Mutating a nanobody against a GyrI-like domain-containing protein

The target was a GyrI-like domain-containing protein from Eubacteriales: MKLIELPALPIAFLRRTGPYGPENRALVERLKRLARDADLLDAGSVIFCAAWDDPACTPPEACRYDACLVLRLAARLPDTRSGYLPDGRYVCFTVPHTPEALSEIYGTAVRTVGCCGLSADPSRPMLEAYPLSLVQRGRCQFYVPVL

The starting nanobody, numbered sequentially rather than by an antibody scheme, was: QVQLQESGGGLVMTGGSLRLSCAVSGRTDSLFLMAWFRQAPGKEREFVSGMILSGGRTYSADSVKDRFTISRDKTKNTVYLQMNSLKPEDTAVYYCAAYEPSSFWGFKQASSVSYWGQGTQVTVSS

A model of the two together, with the target as the first chain:
Amino acid sequence: MKLIELPALPIAFLRRTGPYGPENRALVERLKRLARDADLLDAGSVIFCAAWDDPACTPPEACRYDACLVLRLAARLPDTRSGYLPDGRYVCFTVPHTPEALSEIYGTAVRTVGCCGLSADPSRPMLEAYPLSLVQRGRCQFYVPVL
Amino acid sequence: QVQLQESGGGLVMTGGSLRLSCAVSGRTDSLFLMAWFRQAPGKEREFVSGMILSGGRTYSADSVKDRFTISRDKTKNTVYLQMNSLKPEDTAVYYCAAYEPSSFWGFKQASSVSYWGQGTQVTVSS
């Protein structure tokens, strides 16, 4: 795992509010279709997913999840919202690109960060990152926001 | 695919000002962030200042925060570093850096940079 500072990444995104689960994957697939149709999905593209709420503490119908495309210079994506992911310090984990590895890291990452003397920042989302170069190697990234 | 060319370095007295330029060419539409790094003799290359190309948010190292300003001229595809109140410890080779999203995971670390310029020397004399 690595401590890093992210800038405010410019994004085009779709949000859903509701239980985390299969509908989150459907949201990501919808974002990818929009990006592909606009010729904004290529080998240099990065998809982020932002999980804003903790399902253990937030009613399922209130959980927010964003599927995000990192925007390059002057790009716009029709039928999406524009914004920025929160900047600041994160701990980055590189994990296998599998549902099992993501489920594991979601369940353990905050404790792991705490064992290193850092504190998770509950005001910012957990991030999943899917750079195509890592995905082609069967890997992805998970980010824990820290104070 | 992206070429970066710095200019504007030179010799300047303590307290003086200097403006560095970085001309950007090639596939510039692949970039989302640009920055300046510097490397003093015997030291590692360190982050100086950076900006998100869309929207214009900027970041600066604490040591230069009130003295250096990064900016961009969209019509010339050029990024600048305005350096004011220069000190001898600012003496370094200054490098322009550009980032693609596919290689990004820590913009203040040199290992995250996608493209480098060749560098321009800044020397601040007493």
């Amino acid at each position: 795992m690595k401590l890093i500072e992210l800038p405010a990444l410019p994004i085009a995104f779709l949000r859903r509010t509701g239980p985390y689960g299969p509908e989150n994957r459907a949201l990501v697939e919808r974002l990818k279709r929009l990006a592909r149709d606009a010729d904004l999905l290529d080998a240099g593209s990065v998809i982020f997913c932002a999980a804003w709420d903790d399902p253990a503490c937030t009613p399922p119908e209130a959980c927010r999840y964003d599927a995000c495309l990192v925007l390059r210079l002057a790009a716009r994506l029709p039928d999406t919202r524009s914004g920025y992911l929160p900047d600041g310090r994160y701990v980055c984990f590189t994990v296998p690109h599998t549902p099992e590895a993501l489920s594991e890291i979601y369940g353990t990452a905050v404790r792991t960060v705490g064992c290193c003397g850092l504190s998770a920042d509950p005001s910012r989302p957990m991030l999943e990152a899917y750079p195509l170069s890592l995905v082609q190697r069967g890997r992805c990234q998970f980010y824990v926001p820290v104070l | 695919q992206v070429q970066l060319q710095e200019s504007g370095g030179g010799l300047v007295m303590t307290g003086g000002s200097l403006r560095l330029s970085c001309a950007v060419s090639g596939r510039t539409d692949s970039l989302f962030l640009m920055a300046w790094f510097r490397q003093a003799p015997g030291k590692e290359r360190e982050f100086v200042s950076g900006m998100i190309l869309s929207g214009g948010r900027t970041y600066s190292a604490d040591s230069v925060k009130d003295r250096f300003t990064i900016s961009r001229d969209k019509t010339k595809n050029t990024v600048y570093l305005q350096m004011n109140s220069l000190k001898p410890e600012d003496t370094a080779v200054y490098y322009c850096a550009a980032y693609e999203p596919s290689s990004f995971w820590g913009f203040k670390q040199a290992s995250s940079v996608s493209y480098w310029g060749q560098g321009t020397q800044v020397t601040v004399s007493s």

All structures and binding outcomes here were computed, not measured.

The first mutant combined proline 101 to histidine with phenylalanine 104 to lysine, both in CDR3, and greatly reduced predicted affinity relative to the starting design, the initial reference. Pro101 had rested against the target's Val70 and Arg72, while Phe104 only grazed its Tyr143. The mutant could not be placed reliably on the target, so neither mutation could be singled out.

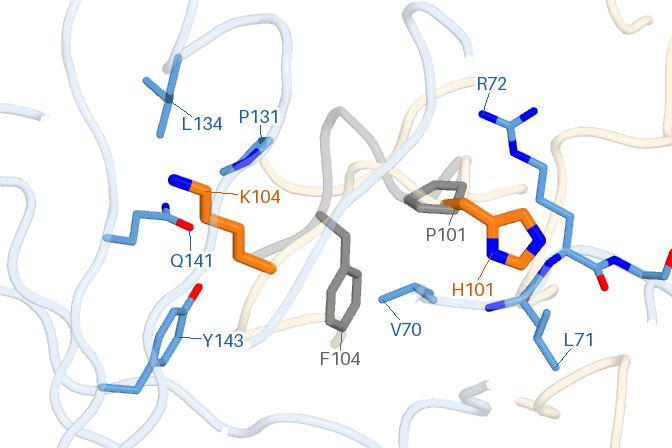
Proline 101 to histidine and phenylalanine 104 to lysine, overlaid on the reference pose near target Val70, Arg72 and Tyr143, with old side chains gray, new ones orange and target residues blue. In every panel, a dashed line is a polar contact in that particular model; the discussion ignores those that don't recur across predictions.

The CDR3 mutant with phenylalanine 104 to leucine and phenylalanine 107 to tryptophan was predicted to bind far worse. Leu104 reached the target's Leu9 and Phe48, while Trp107 kept target Leu6 and Pro7 but lost Glu5. That exchange did not readily explain so large a loss.

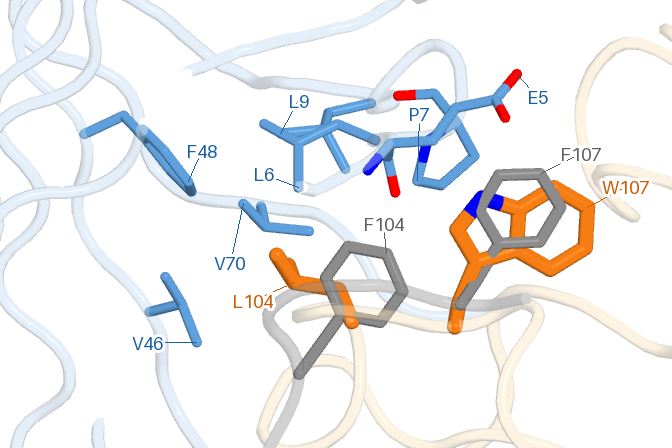
Phenylalanine 104 to leucine and phenylalanine 107 to tryptophan, with target Glu5, Leu6, Pro7, Leu9 and Phe48.

Phenylalanine 107 to valine was expected to weaken the complex severely. The ring had lain along the target's Glu5, Leu6 and Pro7, and with valine no dependable binding mode emerged. A short, branched side chain probably could not cover that stretch.

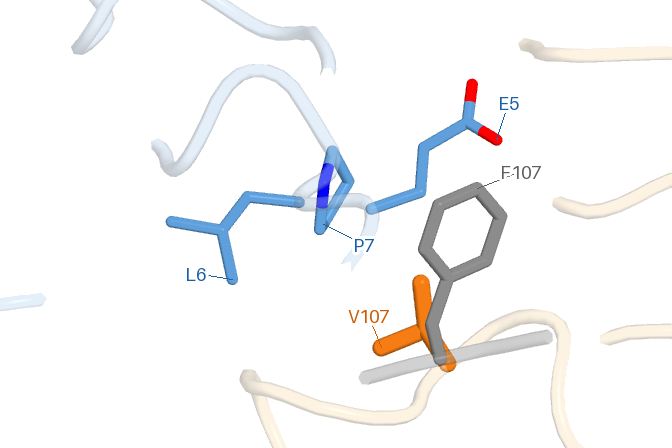
Phenylalanine 107 to valine, beside target Glu5, Leu6 and Pro7.

Judged against the reference, proline 101 to threonine diminished predicted binding. Threonine traded the packing on target Val70 and Arg72 for a hydrogen bond to the backbone of target Gly44. The binder's Ser102 lost its own backbone bond and packing with that glycine, although Trp105 picked up target Pro131. The new bond seemed merely to replace an old one, at the cost of proline's nonpolar contact.

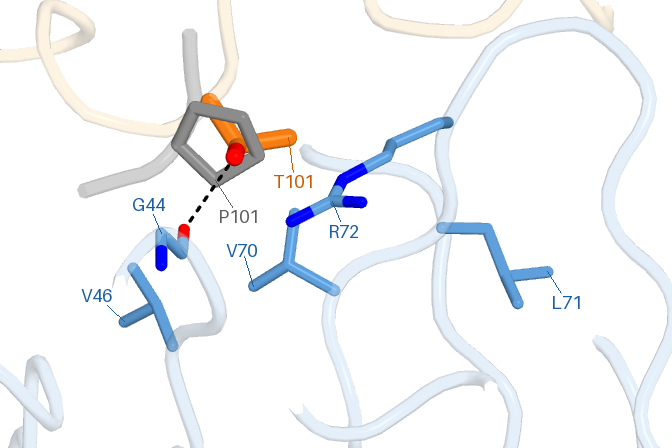
Proline 101 to threonine, with target Gly44, Val70 and Arg72.

The tyrosine 59 to glutamine substitution in CDR2 sharply reduced predicted affinity. Tyr59 had packed against the target's Pro7 and Asp87 while hydrogen bonding to Asp87 and the Ala8 backbone. The mutant had no trustworthy pose. Glutamine can form hydrogen bonds, but presumably lacked the ring's reach and flat surface.

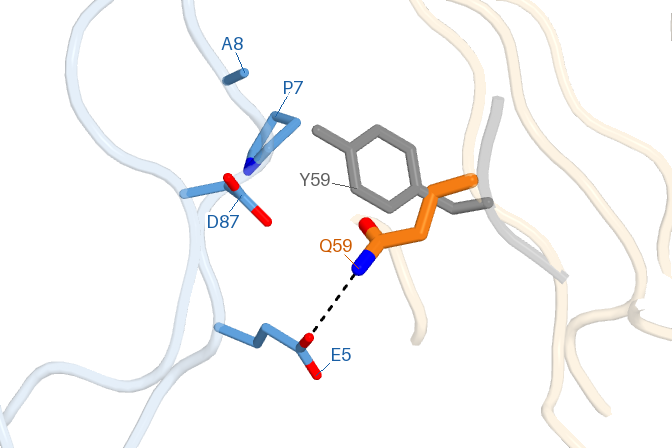
Tyrosine 59 to glutamine, with target Pro7, Ala8 and Asp87.

The leucine 31 to valine mutant, in CDR1, was predicted to bind about equally well and was not kept. Both residues made a backbone-to-backbone hydrogen bond with target Leu73, which may be why the side chain mattered little. Elsewhere, the binder's Ser54 and Gly55 gained hydrogen bonds to target Tyr84, Phe104 met target Val46, and Arg57 left target Ala8.

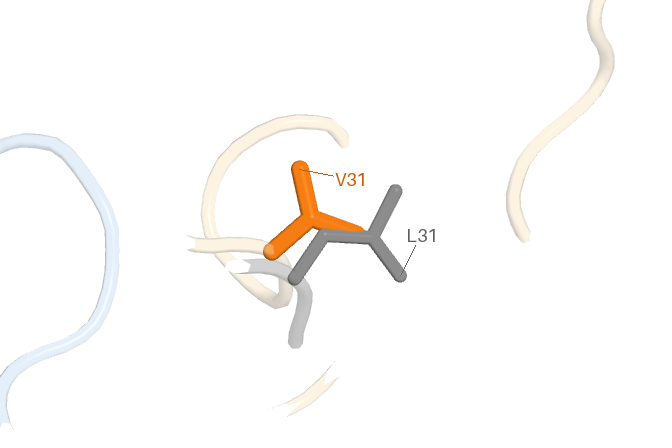
Leucine 31 to valine, with no target residue near enough to draw.

Glutamine 109 to tyrosine, in CDR3, was expected to weaken the complex. Glutamine had only brushed the target's Lys2, Leu3 and Ile4, whereas tyrosine hydrogen bonded to the Leu3 backbone and leaned on Ile4. The binder's Ile52 also gained contact with target Ala8. These added contacts did not account for the decline.

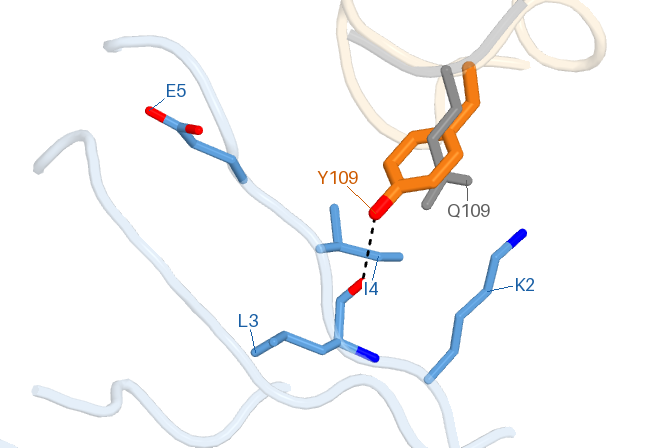
Glutamine 109 to tyrosine, alongside target Lys2, Leu3, Ile4 and Glu5.

Compared with the reference, phenylalanine 107 to leucine gave much poorer modelled binding. Leucine retained target Pro7 and made a backbone-to-backbone hydrogen bond with target Glu5, and the binder's Ile52 again met target Ala8. Packing against Glu5 and Leu6 disappeared, however. Together with the valine result, this suggested that hydrophobicity alone could not stand in for an aromatic ring.

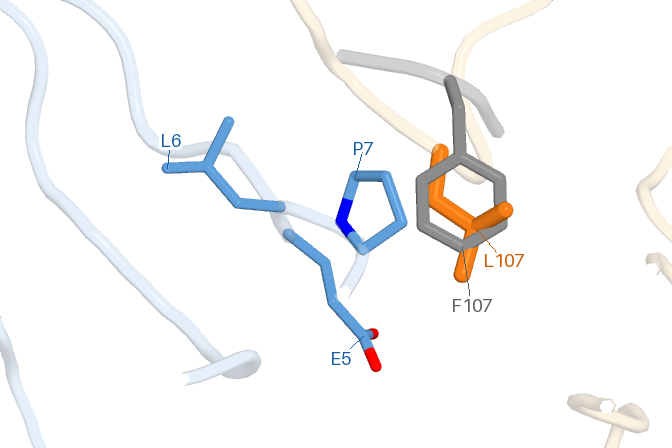
Phenylalanine 107 to leucine, beside target Glu5, Leu6 and Pro7.

The tyrosine 59 to glutamate substitution greatly lowered computed affinity, and the nanobody found no reliable placement. Besides removing the ring from target Pro7, the mutation would have put a negative charge near target Asp87. Repulsion may have contributed, but neutral glutamine had also fared badly, making loss of the tyrosine the simpler explanation.

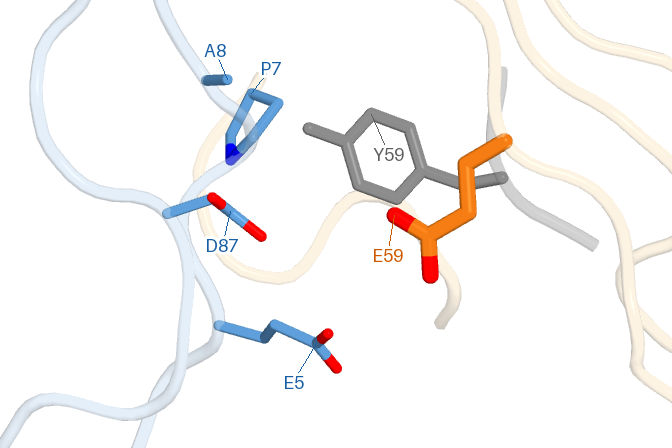
Tyrosine 59 to glutamate, with target Pro7, Ala8 and Asp87.

The tryptophan 105 to tyrosine mutant, in CDR3, was predicted to bind better and became the reference. Tryptophan had skimmed the target's Ile4, Leu6, Gln141 and Tyr143, and tyrosine touched all but Leu6 just as lightly. The smaller ring may have been easier to accommodate, but the contacts offered no clear explanation.

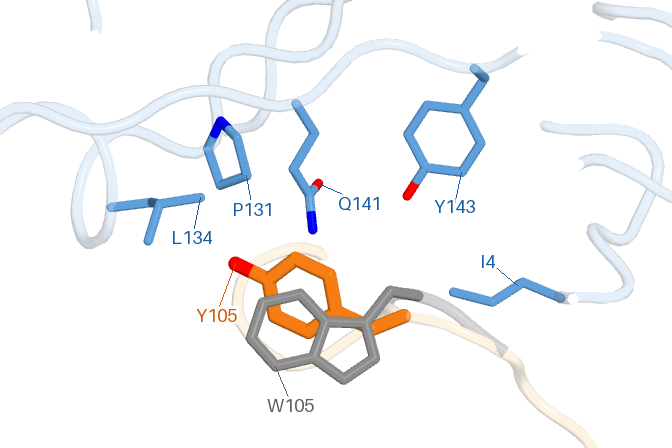
Tryptophan 105 to tyrosine, near target Ile4, Gln141 and Tyr143.

Phenylalanine 32 to tryptophan in CDR1, together with serine 102 to isoleucine in CDR3, was expected to weaken the new reference complex considerably. Residue 32 kept target Leu9 but exchanged Pro10 for Pro7. Ile102 lost serine's backbone bond and packing with target Gly44 and found no lasting partner. The binder's Pro101 also came away from target Val46 and Val70, and Phe104 from target Pro7. Added bulk at either site could have displaced CDR3.

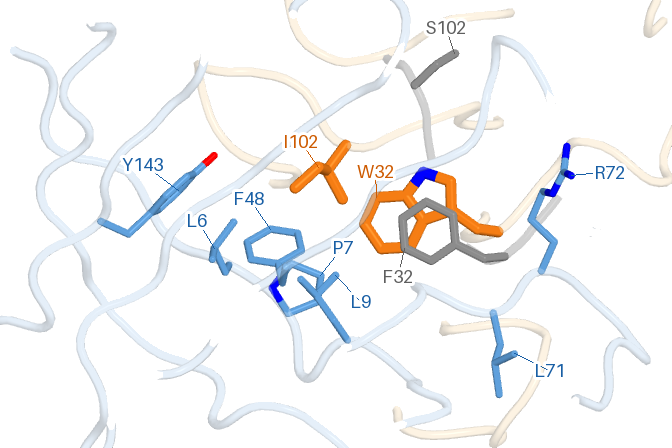
Phenylalanine 32 to tryptophan and serine 102 to isoleucine, with target Pro7, Leu9, Phe48 and Arg72.

Set against the reference, serine 102 to alanine with phenylalanine 107 to tryptophan improved predicted binding, and both were carried forward alongside Tyr105. Ala102 stayed against target Gly44 without the backbone bond, and Trp107 packed only against target Pro7. The binder's Phe104 shifted from target Pro7 onto Val46 and Phe48, Pro101 gave up Val46, and Ser54 gained a hydrogen bond to target Tyr84. Better seating of Phe104 may have helped, though neither mutation could be credited alone. Trp107 had earlier fared badly in a mutant carrying Leu104, so its companions apparently mattered.

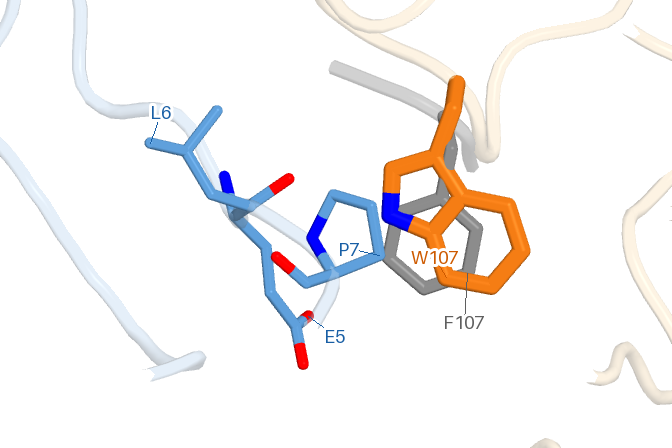
Phenylalanine 107 to tryptophan, beside target Glu5, Leu6 and Pro7.

Changing proline 101 to arginine and alanine 102 back to serine markedly reduced predicted affinity. No credible pose remained to compare with proline's contacts on target Val70 and Arg72, or alanine's on target Gly44. A long, positive side chain near the target's Arg72 was the likelier culprit, since earlier references had tolerated serine, but the two were not separated.

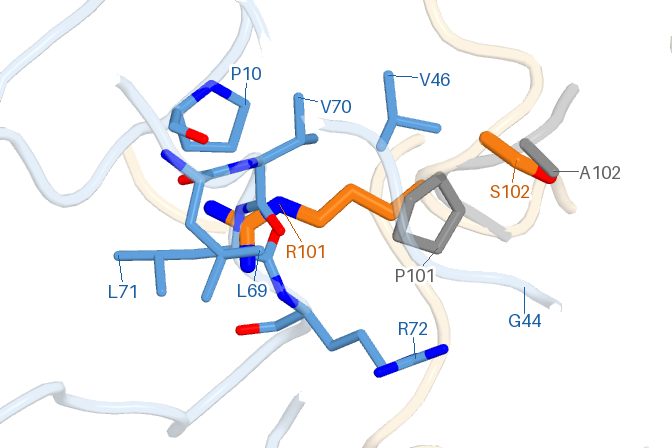
Proline 101 to arginine and alanine 102 to serine, overlaid on the reference pose near target Gly44, Val70 and Arg72.

The mutant pairing serine 30 to asparagine in CDR1 with glycine 55 to aspartate in CDR2 was predicted to bind far worse. Ser30 had scarcely reached target Arg72, while the Gly55 backbone had hydrogen bonded to target Tyr84. Aspartate might have disturbed a turn that suited glycine, but with both residues changed and the pose uncertain, this remained a guess.

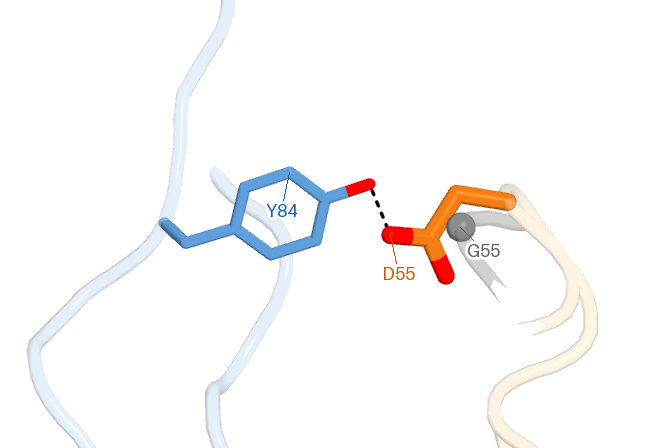
Glycine 55 to aspartate, next to target Tyr84.

Phenylalanine 104 to isoleucine with tryptophan 107 to methionine was expected to weaken the complex greatly. In the reference, Phe104 sat among the target's Leu6, Leu9, Val46, Phe48 and Pro131, whereas isoleucine merely grazed its Gln141. Met107 kept target Pro7 and added packing and a backbone bond with target Glu5. The binder also lost the Gly55 bond to target Tyr84 and a Tyr105 contact with target Cys92. Vacating the hydrophobic patch looked costly, though removing the ring at 107 could have mattered too.

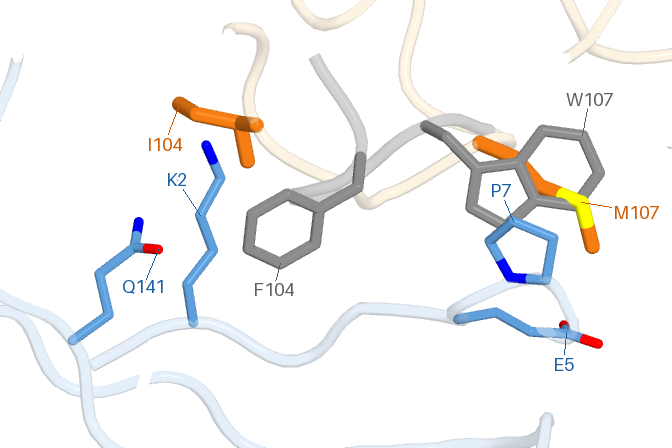
Phenylalanine 104 to isoleucine and tryptophan 107 to methionine, with the reference binder overlaid on the mutant pose near target Glu5, Pro7 and Gln141.

Relative to the reference, phenylalanine 104 to tyrosine improved modelled binding and was kept. The ring held on to target Leu6, Val46, Phe48 and Pro131, and the residue gained a hydrogen bond to target Gln141. Its contact with target Leu9 lapsed, as did that of binder Ile52 with target Pro7. Tyrosine seemed to suit a hydrophobic patch with a polar partner for its hydroxyl at the rim.

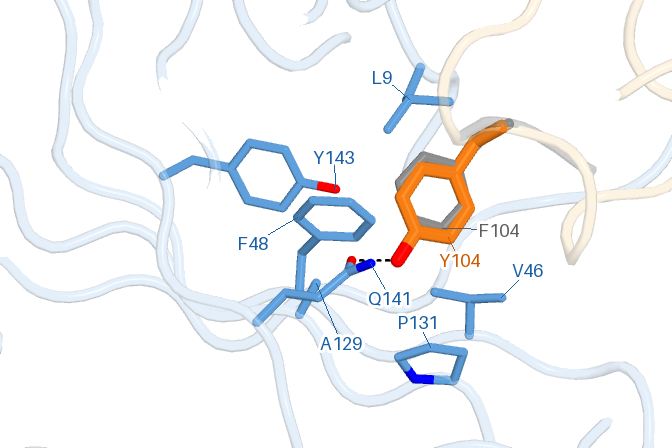
Phenylalanine 104 to tyrosine, among target Val46, Phe48, Pro131 and Gln141.

The tyrosine 59 to histidine substitution cut predicted affinity steeply and left no well-defined pose. Although aromatic, histidine was probably too short to lie against target Pro7 while also bonding to target Ala8 and Asp87 as tyrosine had.

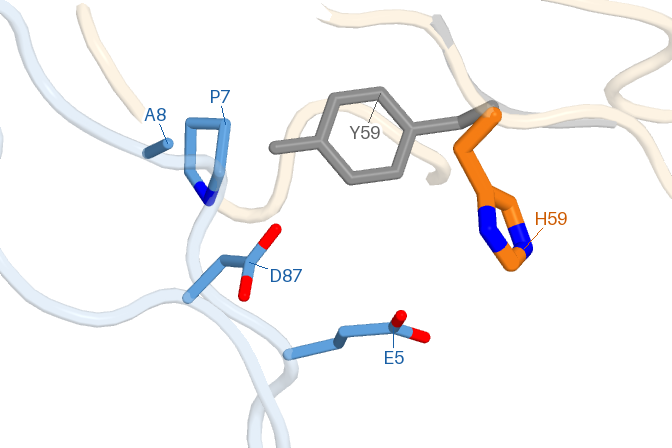
Tyrosine 59 to histidine, overlaid on the reference pose near target Pro7, Ala8 and Asp87.

The best design thus carried serine 102 to alanine, phenylalanine 104 to tyrosine, tryptophan 105 to tyrosine and phenylalanine 107 to tryptophan, all in CDR3. It had a confidently modelled interface and was predicted to bind far better than the start. Its sequence was: QVQLQESGGGLVMTGGSLRLSCAVSGRTDSLFLMAWFRQAPGKEREFVSGMILSGGRTYSADSVKDRFTISRDKTKNTVYLQMNSLKPEDTAVYYCAAYEPASYYGWKQASSVSYWGQGTQVTVSS

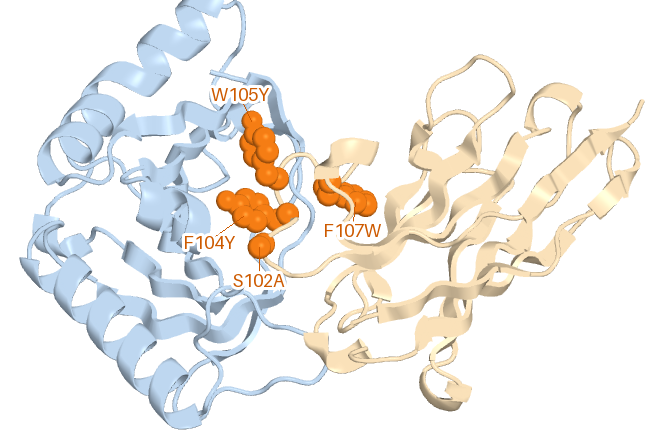
The final complex, with the target pale blue, the binder pale orange and the side chains that differ from the start as orange spheres.

Overall, the predictions favored a binder that laid aromatic rings on the target's Leu6 to Pro10 stretch and the adjoining patch of Val46, Phe48 and Pro131. Binder position 104 did best as tyrosine, covering that patch and bonding to target Gln141. Position 107 favored phenylalanine or, alongside Ala102, tryptophan against target Pro7. Tyrosine was preferred to tryptophan at 105, where it ended up against target Ile4 and Cys92. The better designs also kept Pro101 on target Val70 and Arg72, followed by a small residue at 102.

Outside CDR3, the clearest preference was for Tyr59, which combined packing with hydrogen bonds to target Ala8 and Asp87. The binder's Phe32, Leu33, Ile52 and Leu53 supplied further nonpolar contact, and Ser54 and Gly55 bonded to target Tyr84. Its Arg57 and, back in CDR3, Lys108 formed salt bridges with target Asp87 and Glu5, respectively. None of these supporting residues was tested alone, while position 31, which touched the target through its backbone, accepted leucine or valine.

The predictions disfavored glutamine, glutamate or histidine at 59, aliphatic residues at 107, threonine at 101 and tyrosine at 109. Non-aromatic residues at 104 and bulky ones at 101 or 102 also looked worth avoiding, though that evidence came only from double mutants. Extra contacts did not by themselves improve predicted binding, and the favored designs all kept aromatic rings at 59, 104 and 107.